A nanobody against a Bacillaceae DUF1878 domain-containing protein

The site on this DUF1878 domain-containing protein from Bacillaceae poses a problem of mixed chemistry. Its helices and an adjoining loop place glutamates and lysines beside aromatic and aliphatic side chains, so a binder must cover nonpolar surface without stranding charged groups. All structures and outcomes here are computed rather than measured, and real binding may differ.

Target sequence: MEDIIKRLEMLEYHQQLLIQMVDKNRHEFDWLIIKNRLTKEETAEFFELCEELNKKYQEQKADGFVFHVPLFQEFEKRLHSKLDCKEVIAACIKQGLYKELMIQLYKNLSN

Starting nanobody: DVQLVESGGGVVQPGGSLRLSCVASGYILSFVLMGWYRQAPGKEREKVAHIFTGGVTSYADSAKGRFTISRDESKNTVYLQMNSLRPEDTAAYYCRAGARDTGPDYWGQGTLVTVSS

Predicted structure:
């Protein structure tokens, strides 16, 4: 028990040091995962959401008409509460994850 | 262009194991997703497992606890370790790779898995 706790504390300390050493400009999405403490399972849920919406986007694009507002509304509704919608869309665009989809979702980021 | 070649299919008894391999070749691009799908006769192709960038995995309910997807990035190879096989797992198994940007998915030709009682 105590050995596990010491191990976790050491790993958290090493993680903090590594974060200070990383060039975050090419890892914007990965940084959001770390900063917001998403688990692998929560991250998988995000990627599966992106896959589902990307499939819908591609089908609409093939039909020649994209309903970007409904796509955004579904993304916003299903996005894990640990992630900010604007931040994650921007990070995915910068890191090249589902970029075409995220550009469509970006159109709805107004305040 | 990218080509996906599956191997490791075959005939196995219920409760047995198989390991499927999929080697990606051509101009190797960074993929957001590699995965395994299967199609039994008369049924639609269904997801079995995905592995995303960063090693994040997801499984269909039918595969959880029995199948393990993994990737060897040095060999551009994705694996599906299938344990505790059942007759219901009989299908053609297909490898899929999805590019980081929107584009066509890449699919292998498939490898047949038969679980005979």
């Amino acid at each position: 028990m105590e050995d596990i706790i010491k191990r976790l504390e050491m790993l958290e300390y090493h993680q903090q040091l590594l974060i200070q050493m990383v060039d975050k400009n090419r890892h914007e999405f990965d940084w959001l995962i770390i900063k917001n403490r998403l688990t692998k399972e929560e991250t998988a849920e995000f990627f599966e959401l992106c896959e589902e919406l990307n499939k819908k986007y591609q089908e609409q694009k093939a039909d020649g008409f994209v309903f970007h507002v409904p796509l955004f509304q579904e993304f916003e509704k299903r996005l894990h509460s640990k992630l900010d919608c604007k931040e994650v869309i921007a990070a995915c665009i910068k890191q090249g994850l589902y970029k075409e989809l995220m550009i469509q979702l970006y159109k709805n980021l107004s305040n | 262009d990218v080509q996906l070649v599956e191997s490791g299919g075959g005939v196995v008894q219920p409760g047995g194991s198989l390991r499927l391999s999929c080697v990606a070749s051509g101009y190797i691009l960074s993929f957001v997703l590699m995965g395994w799908y299967r199609q039994a006769p008369g049924k639609e192709r269904e997801k079995v497992a995905h592995i995303f960038t960063g090693g994040v995995t997801s499984y269909a309910d039918s595969a959880k606890g029995r199948f393990t997807i993994s990737r060897d990035e040095s060999k551009n190879t994705v694996y599906l370790q299938m344990n505790s096989l059942r007759p219901e797992d009989t299908a053609a198994y297909y490898c899929r790779a999805g590019a980081r940007d929107t584009g066509p998915d890449y699919w292998g030709q498939g490898t047949l898995v038969t679980v005979s009682s």

Numbering is sequential along each chain, not by an antibody scheme. Mutations are always in the binder, and each candidate is built on and compared with the running best.

For Leu33Asp/Ser58Arg, the predicted verdict is strongly destabilizing for binding. Originally, CDR1 Leu33 packs against target Glu51 and CDR2 Ser58 hydrogen-bonds to target Glu48. The variant has no reliable pose, but aspartate may repel Glu51, and arginine may be too long for the serine's place.

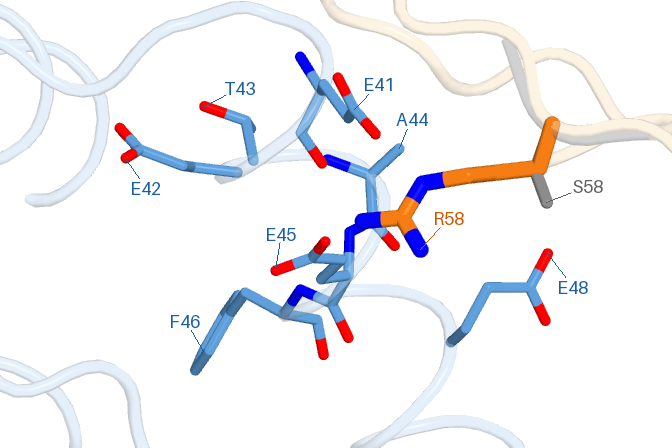
Ser58Arg overlaid on the earlier pose near target Ala44 and Glu48, with the old side chain gray, the new one orange and target residues blue. Only one of the repeated predictions is pictured each time, with dashes for its possible hydrogen bonds; the description keeps to bonds found in a majority of the models.

The Leu33His/His50Ile/Asp101Gln variant is expected to bind much more weakly than the running best. CDR2 His50 hydrogen-bonds to target Glu48, which an isoleucine side chain cannot do, while CDR3 Asp101 only grazes target Gly96 and Lys99. With Leu33 also replaced and no dependable pose, the cause stays open.

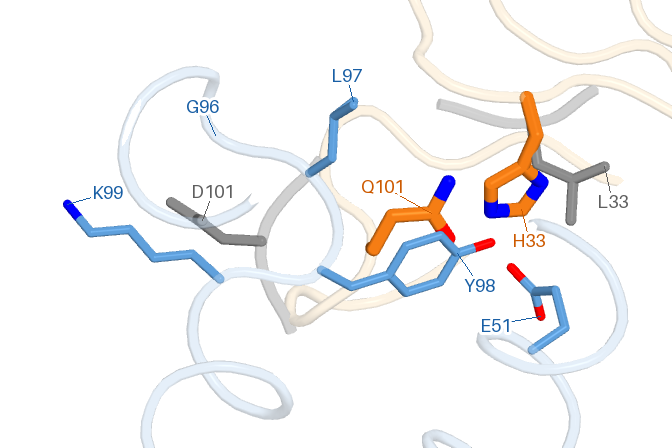
Asp101Gln and Leu33His overlaid on the earlier pose near target Glu51, Gly96 and Lys99.

Val32Ile/Gly55Asn is predicted to be tighter and becomes the running best. CDR1 position 32 rests against target Leu97 and Tyr98 before and after, and CDR2 position 55 still only brushes target Lys40. Isoleucine may fill the hydrophobic patch better, but the unchanged contacts do not show which mutation helps.

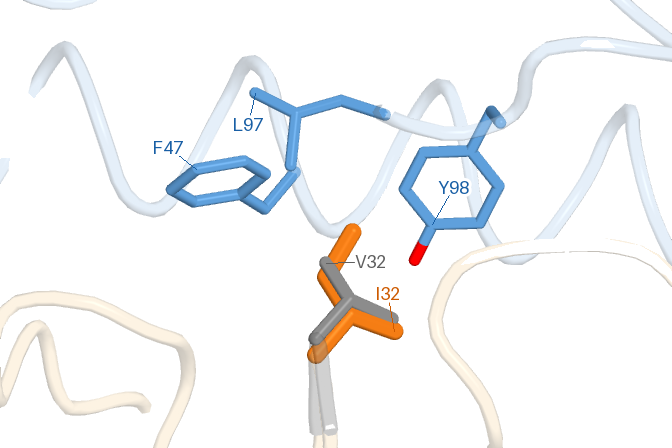
Val32Ile beside target Phe47, Leu97 and Tyr98.

Ser58Lys/Arg100Thr is computed to be highly unfavorable for binding. It replaces both the serine bonded to target Glu48 and the CDR3 arginine whose backbone pairs with that of target Tyr98. No convincing pose emerges, even though lysine could in principle complement the glutamate.

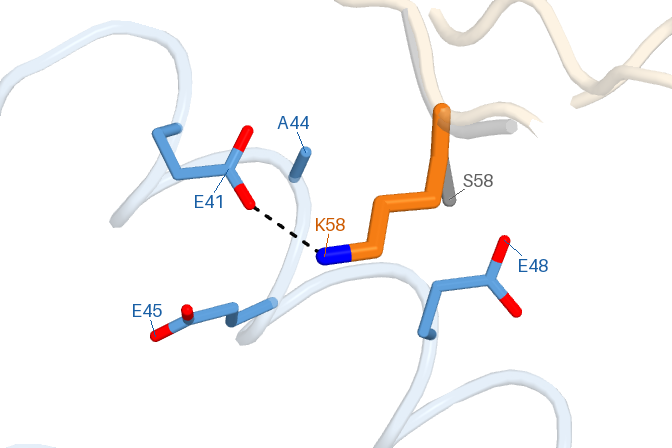
Ser58Lys near target Ala44, Glu45 and Glu48.

The predicted binding call for Leu33Phe/Ser58Pro is a large loss. Phe33 keeps the packing against target Glu51, and binder Arg100 gains a hydrogen bond to the target Gln95 backbone. Pro58 contacts target Ala44 and Glu48 but lacks the serine's hydrogen bond, a plausible cost alongside any backbone strain.

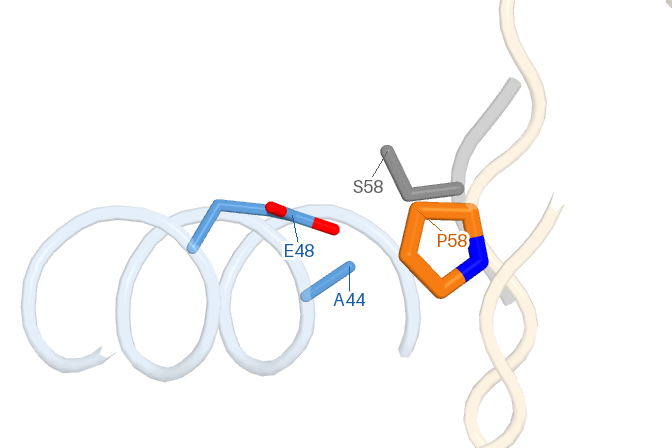
Ser58Pro beside target Ala44 and Glu48.

Arg96Tyr lowers the predicted affinity. CDR3 Arg96 forms a salt bridge with target Glu51, whereas the tyrosine here scarcely reaches Glu51 or target Lys55. Added packing of binder His50 on target Glu48 apparently cannot make up for leaving that salt bridge unreplaced.

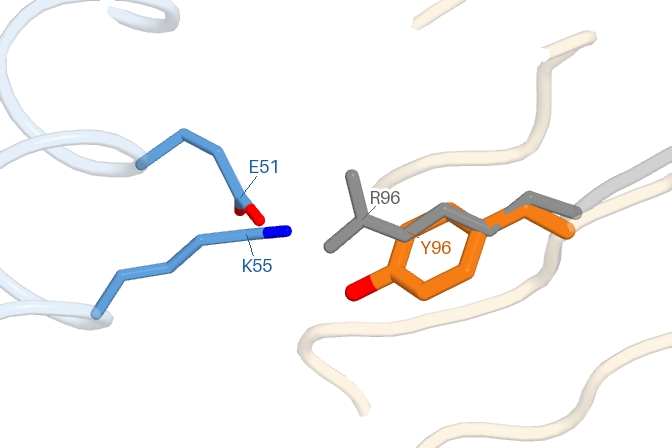
Arg96Tyr near target Glu51 and Lys55.

For Arg100Gln/Thr102Gln, both in CDR3, the modelled verdict is destabilizing. Position 100 loses its backbone pairing with target Tyr98 and merely skims target Gly96. Position 102 gives up its hydrogen bond and close packing with target Glu100. These side chains probably help seat CDR3 against the target loop.

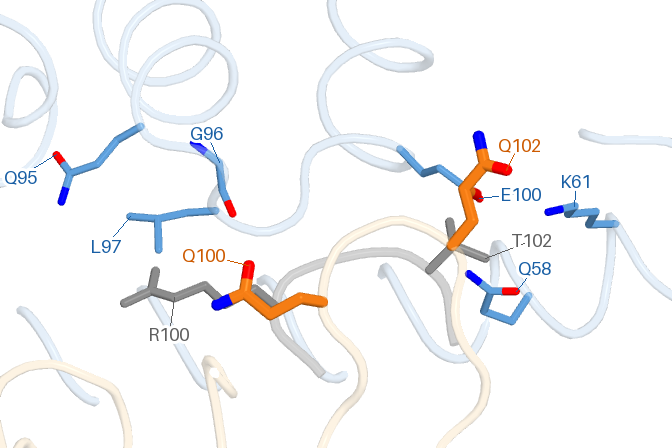
Arg100Gln and Thr102Gln near target Gln95, Gly96 and Glu100.

The Ile32Val/Ser58Leu variant is predicted to bind far more weakly. Val32 keeps target Leu97 but loses Tyr98, and Leu58 lies against target Ala44 and Glu48 without a hydrogen bond. Binder Phe52 also leaves Glu48, while Asn55 and Val56 pick up contacts with target Lys40. This suggests that CDR2 shifts, trading away more useful contacts.

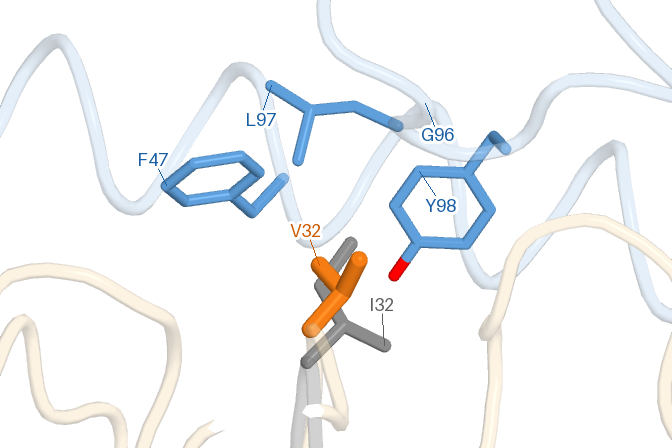
Ile32Val near target Phe47, Leu97 and Tyr98.

Gly98Ser is predicted to be indistinguishable from the running best and is not kept. Neither residue at this CDR3 position makes a lasting target contact, so the added hydroxyl has no target partner in this setting.

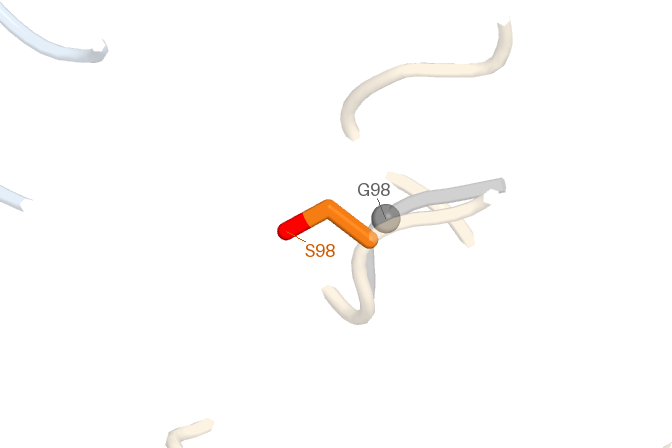
Gly98Ser, with no target residue near enough to be drawn.

Ile28Val/Val56Ile is computed to be roughly neutral for binding and is set aside. CDR1 position 28 stays clear of the target. In CDR2, Ile56 adds target Lys40 to the valine's contacts with Thr43, Ala44 and Phe47, and binder Arg100 gains a bond to the target Gln95 backbone. The patch seems to accept a larger aliphatic group without rewarding it.

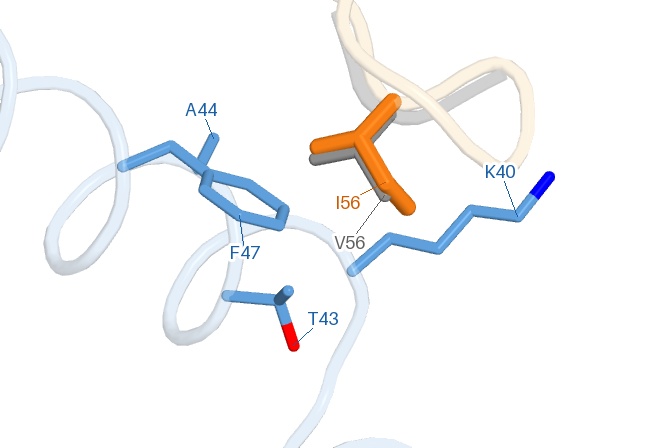
Val56Ile beside target Lys40, Thr43, Ala44 and Phe47.

The expected binding call for Ile32Val/Gly54Gln/Val56Asp is a large loss. The variant cannot be placed with confidence. Asp56 would put a charge on the largely nonpolar patch that valine covers, a likely penalty. However, trimming Ile32 and enlarging CDR2 Gly54, at the fringe of target Lys40, may also contribute.

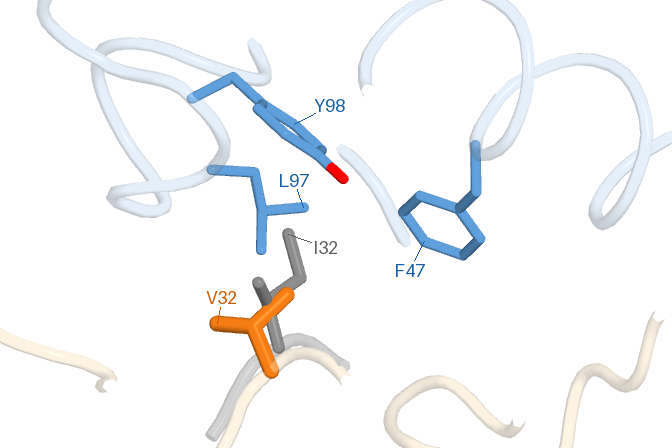
Ile32Val overlaid on the earlier pose near target Phe47, Leu97 and Tyr98.

Arg96Tyr/Gly98Ser/Asp105Thr raises the predicted affinity, and all three mutations are carried forward. Tyr96 and Ser98 now both hydrogen-bond to target Glu51 in place of the salt bridge, and Tyr96 packs against Glu51 and target Lys55. CDR3 position 105, previously without steady contact, lightly touches Glu51 and target Asn54. Binder framework Tyr37 gains a hydrogen bond to Lys55, and Arg100 bonds to the backbone of target Gln95 and Gly96. Neither Tyr96 nor Ser98 helps alone, so their value appears to depend on their neighbors.

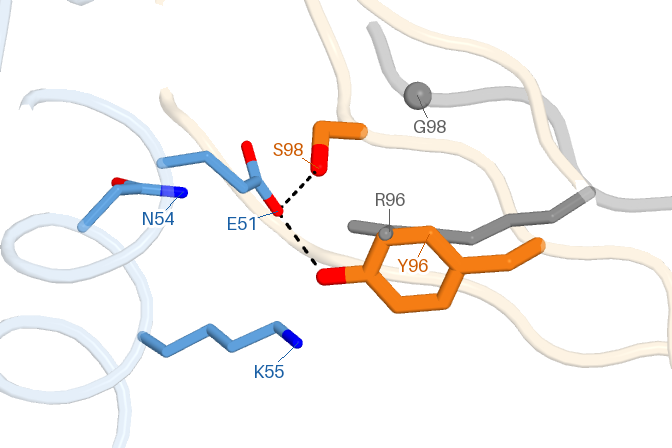
Arg96Tyr and Gly98Ser beside target Glu51, Asn54 and Lys55.

For Ser58Arg/Ser98Tyr/Arg100Trp, the predicted verdict is severely destabilizing. Three residues that hydrogen-bond to target Glu48, Glu51 and the loop backbone give way to bulky ones, and no credible pose remains. Crowding is a reasonable guess, but no single mutation can be blamed.

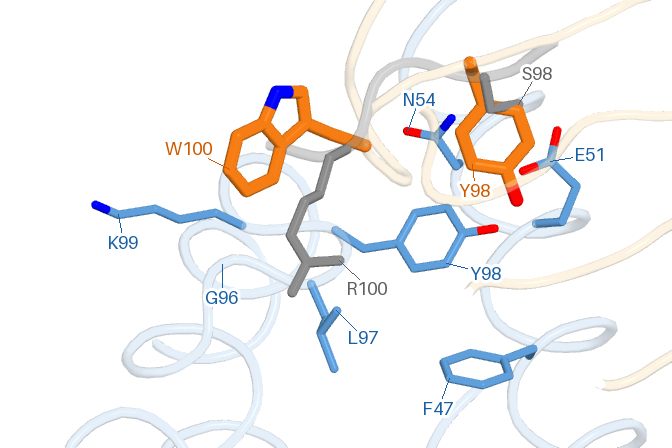
Arg100Trp and Ser98Tyr overlaid on the earlier pose near target Phe47, Glu51 and Tyr98.

The Thr105Asp variant is expected to bind much more weakly than the running best. Asp105 gains a salt bridge with target Lys55, and binder Tyr96 also bonds to that lysine. However, the binder loses the Tyr37 bond to Lys55, Tyr96 packing on target Glu51 and Ile32 packing on target Phe47. The carboxylate may divert Lys55 and be repelled by Glu51. This reversion isolates Thr105 as important alongside Tyr96 and Ser98, and shows that a new salt bridge need not be a net gain.

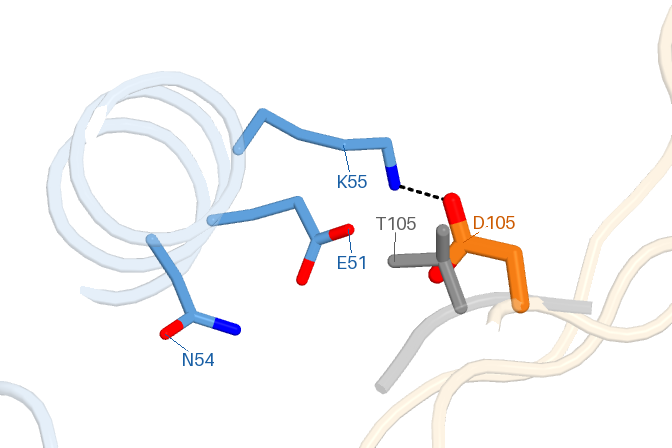
Thr105Asp beside target Glu51, Asn54 and Lys55.

Pro104Val is predicted to be tighter and becomes the running best. Both residues at this CDR3 position only graze target Gln58, so their contacts do not explain the gain. Removing the proline ring may let the loop settle more favorably.

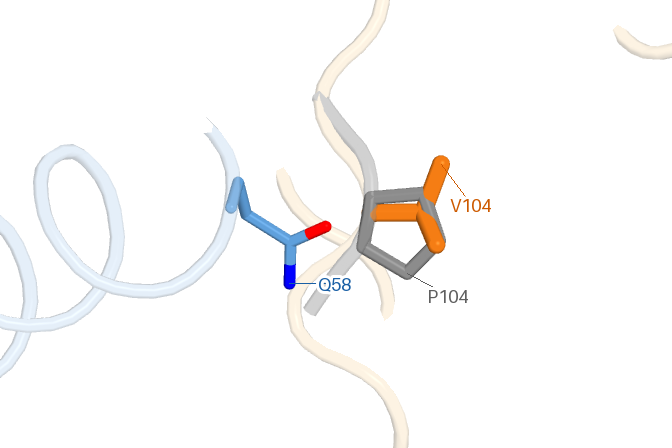
Pro104Val near target Gln58.

Phe52Tyr/Ser98Leu/Thr105Ile is computed to be strongly unfavorable for binding. CDR2 Tyr52 keeps the phenylalanine's packing on target Phe47 and Glu48 and adds hydrogen bonds to Glu48 and the Phe47 backbone. Yet binder Ser58 loses its bond to Glu48, His50 its packing there, and Ile32 its contact with Phe47. Leu98 trades the bond to target Glu51 for packing on target Tyr98, while Ile105 only skims target Asn54 and Lys55. The new contacts seem to displace better ones.

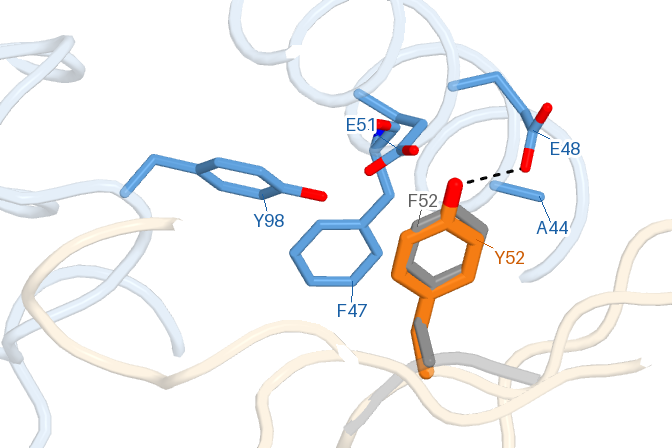
Phe52Tyr near target Phe47, Glu48 and Glu51.

The best design overall carries Val32Ile/Gly55Asn/Arg96Tyr/Gly98Ser/Pro104Val/Asp105Thr. It has a confidently modelled interface and is predicted to bind far better than the starting nanobody.

Final nanobody: DVQLVESGGGVVQPGGSLRLSCVASGYILSFILMGWYRQAPGKEREKVAHIFTGNVTSYADSAKGRFTISRDESKNTVYLQMNSLRPEDTAAYYCYASARDTGVTYWGQGTLVTVSS

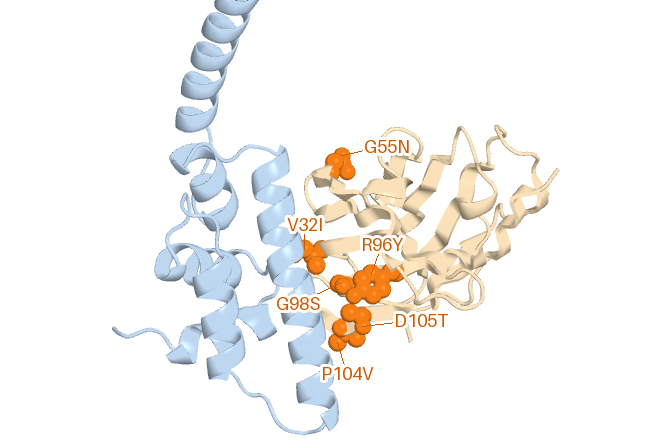
The final complex, with the target pale blue, the binder pale orange and side chains that differ from the start as orange spheres.

Against this target, the predictions favor hydrophobic side chains at binder positions 32, 52 and 56: isoleucine on target Phe47, Leu97 and Tyr98, phenylalanine on Phe47 and Glu48, and valine or isoleucine near Thr43 and Ala44. Target Glu48 is best met by binder Ser58, His50 and a salt bridge from framework Lys47. Around target Glu51 and Lys55, the preferred set is uncharged: binder Leu33, Tyr37, Tyr96, Ser98 and Thr105. Binder Arg100 through Gly103 hold the target loop and nearby helix residues largely through backbone hydrogen bonds, and valine is preferred to proline at 104.

The predictions disfavor aspartate at 105 within that set, and removing Arg96 without another partner for target Glu51. They also argue against replacing Ser58 or Arg100, or placing acids at 33 or 56, although those mutations appear only in combination with others.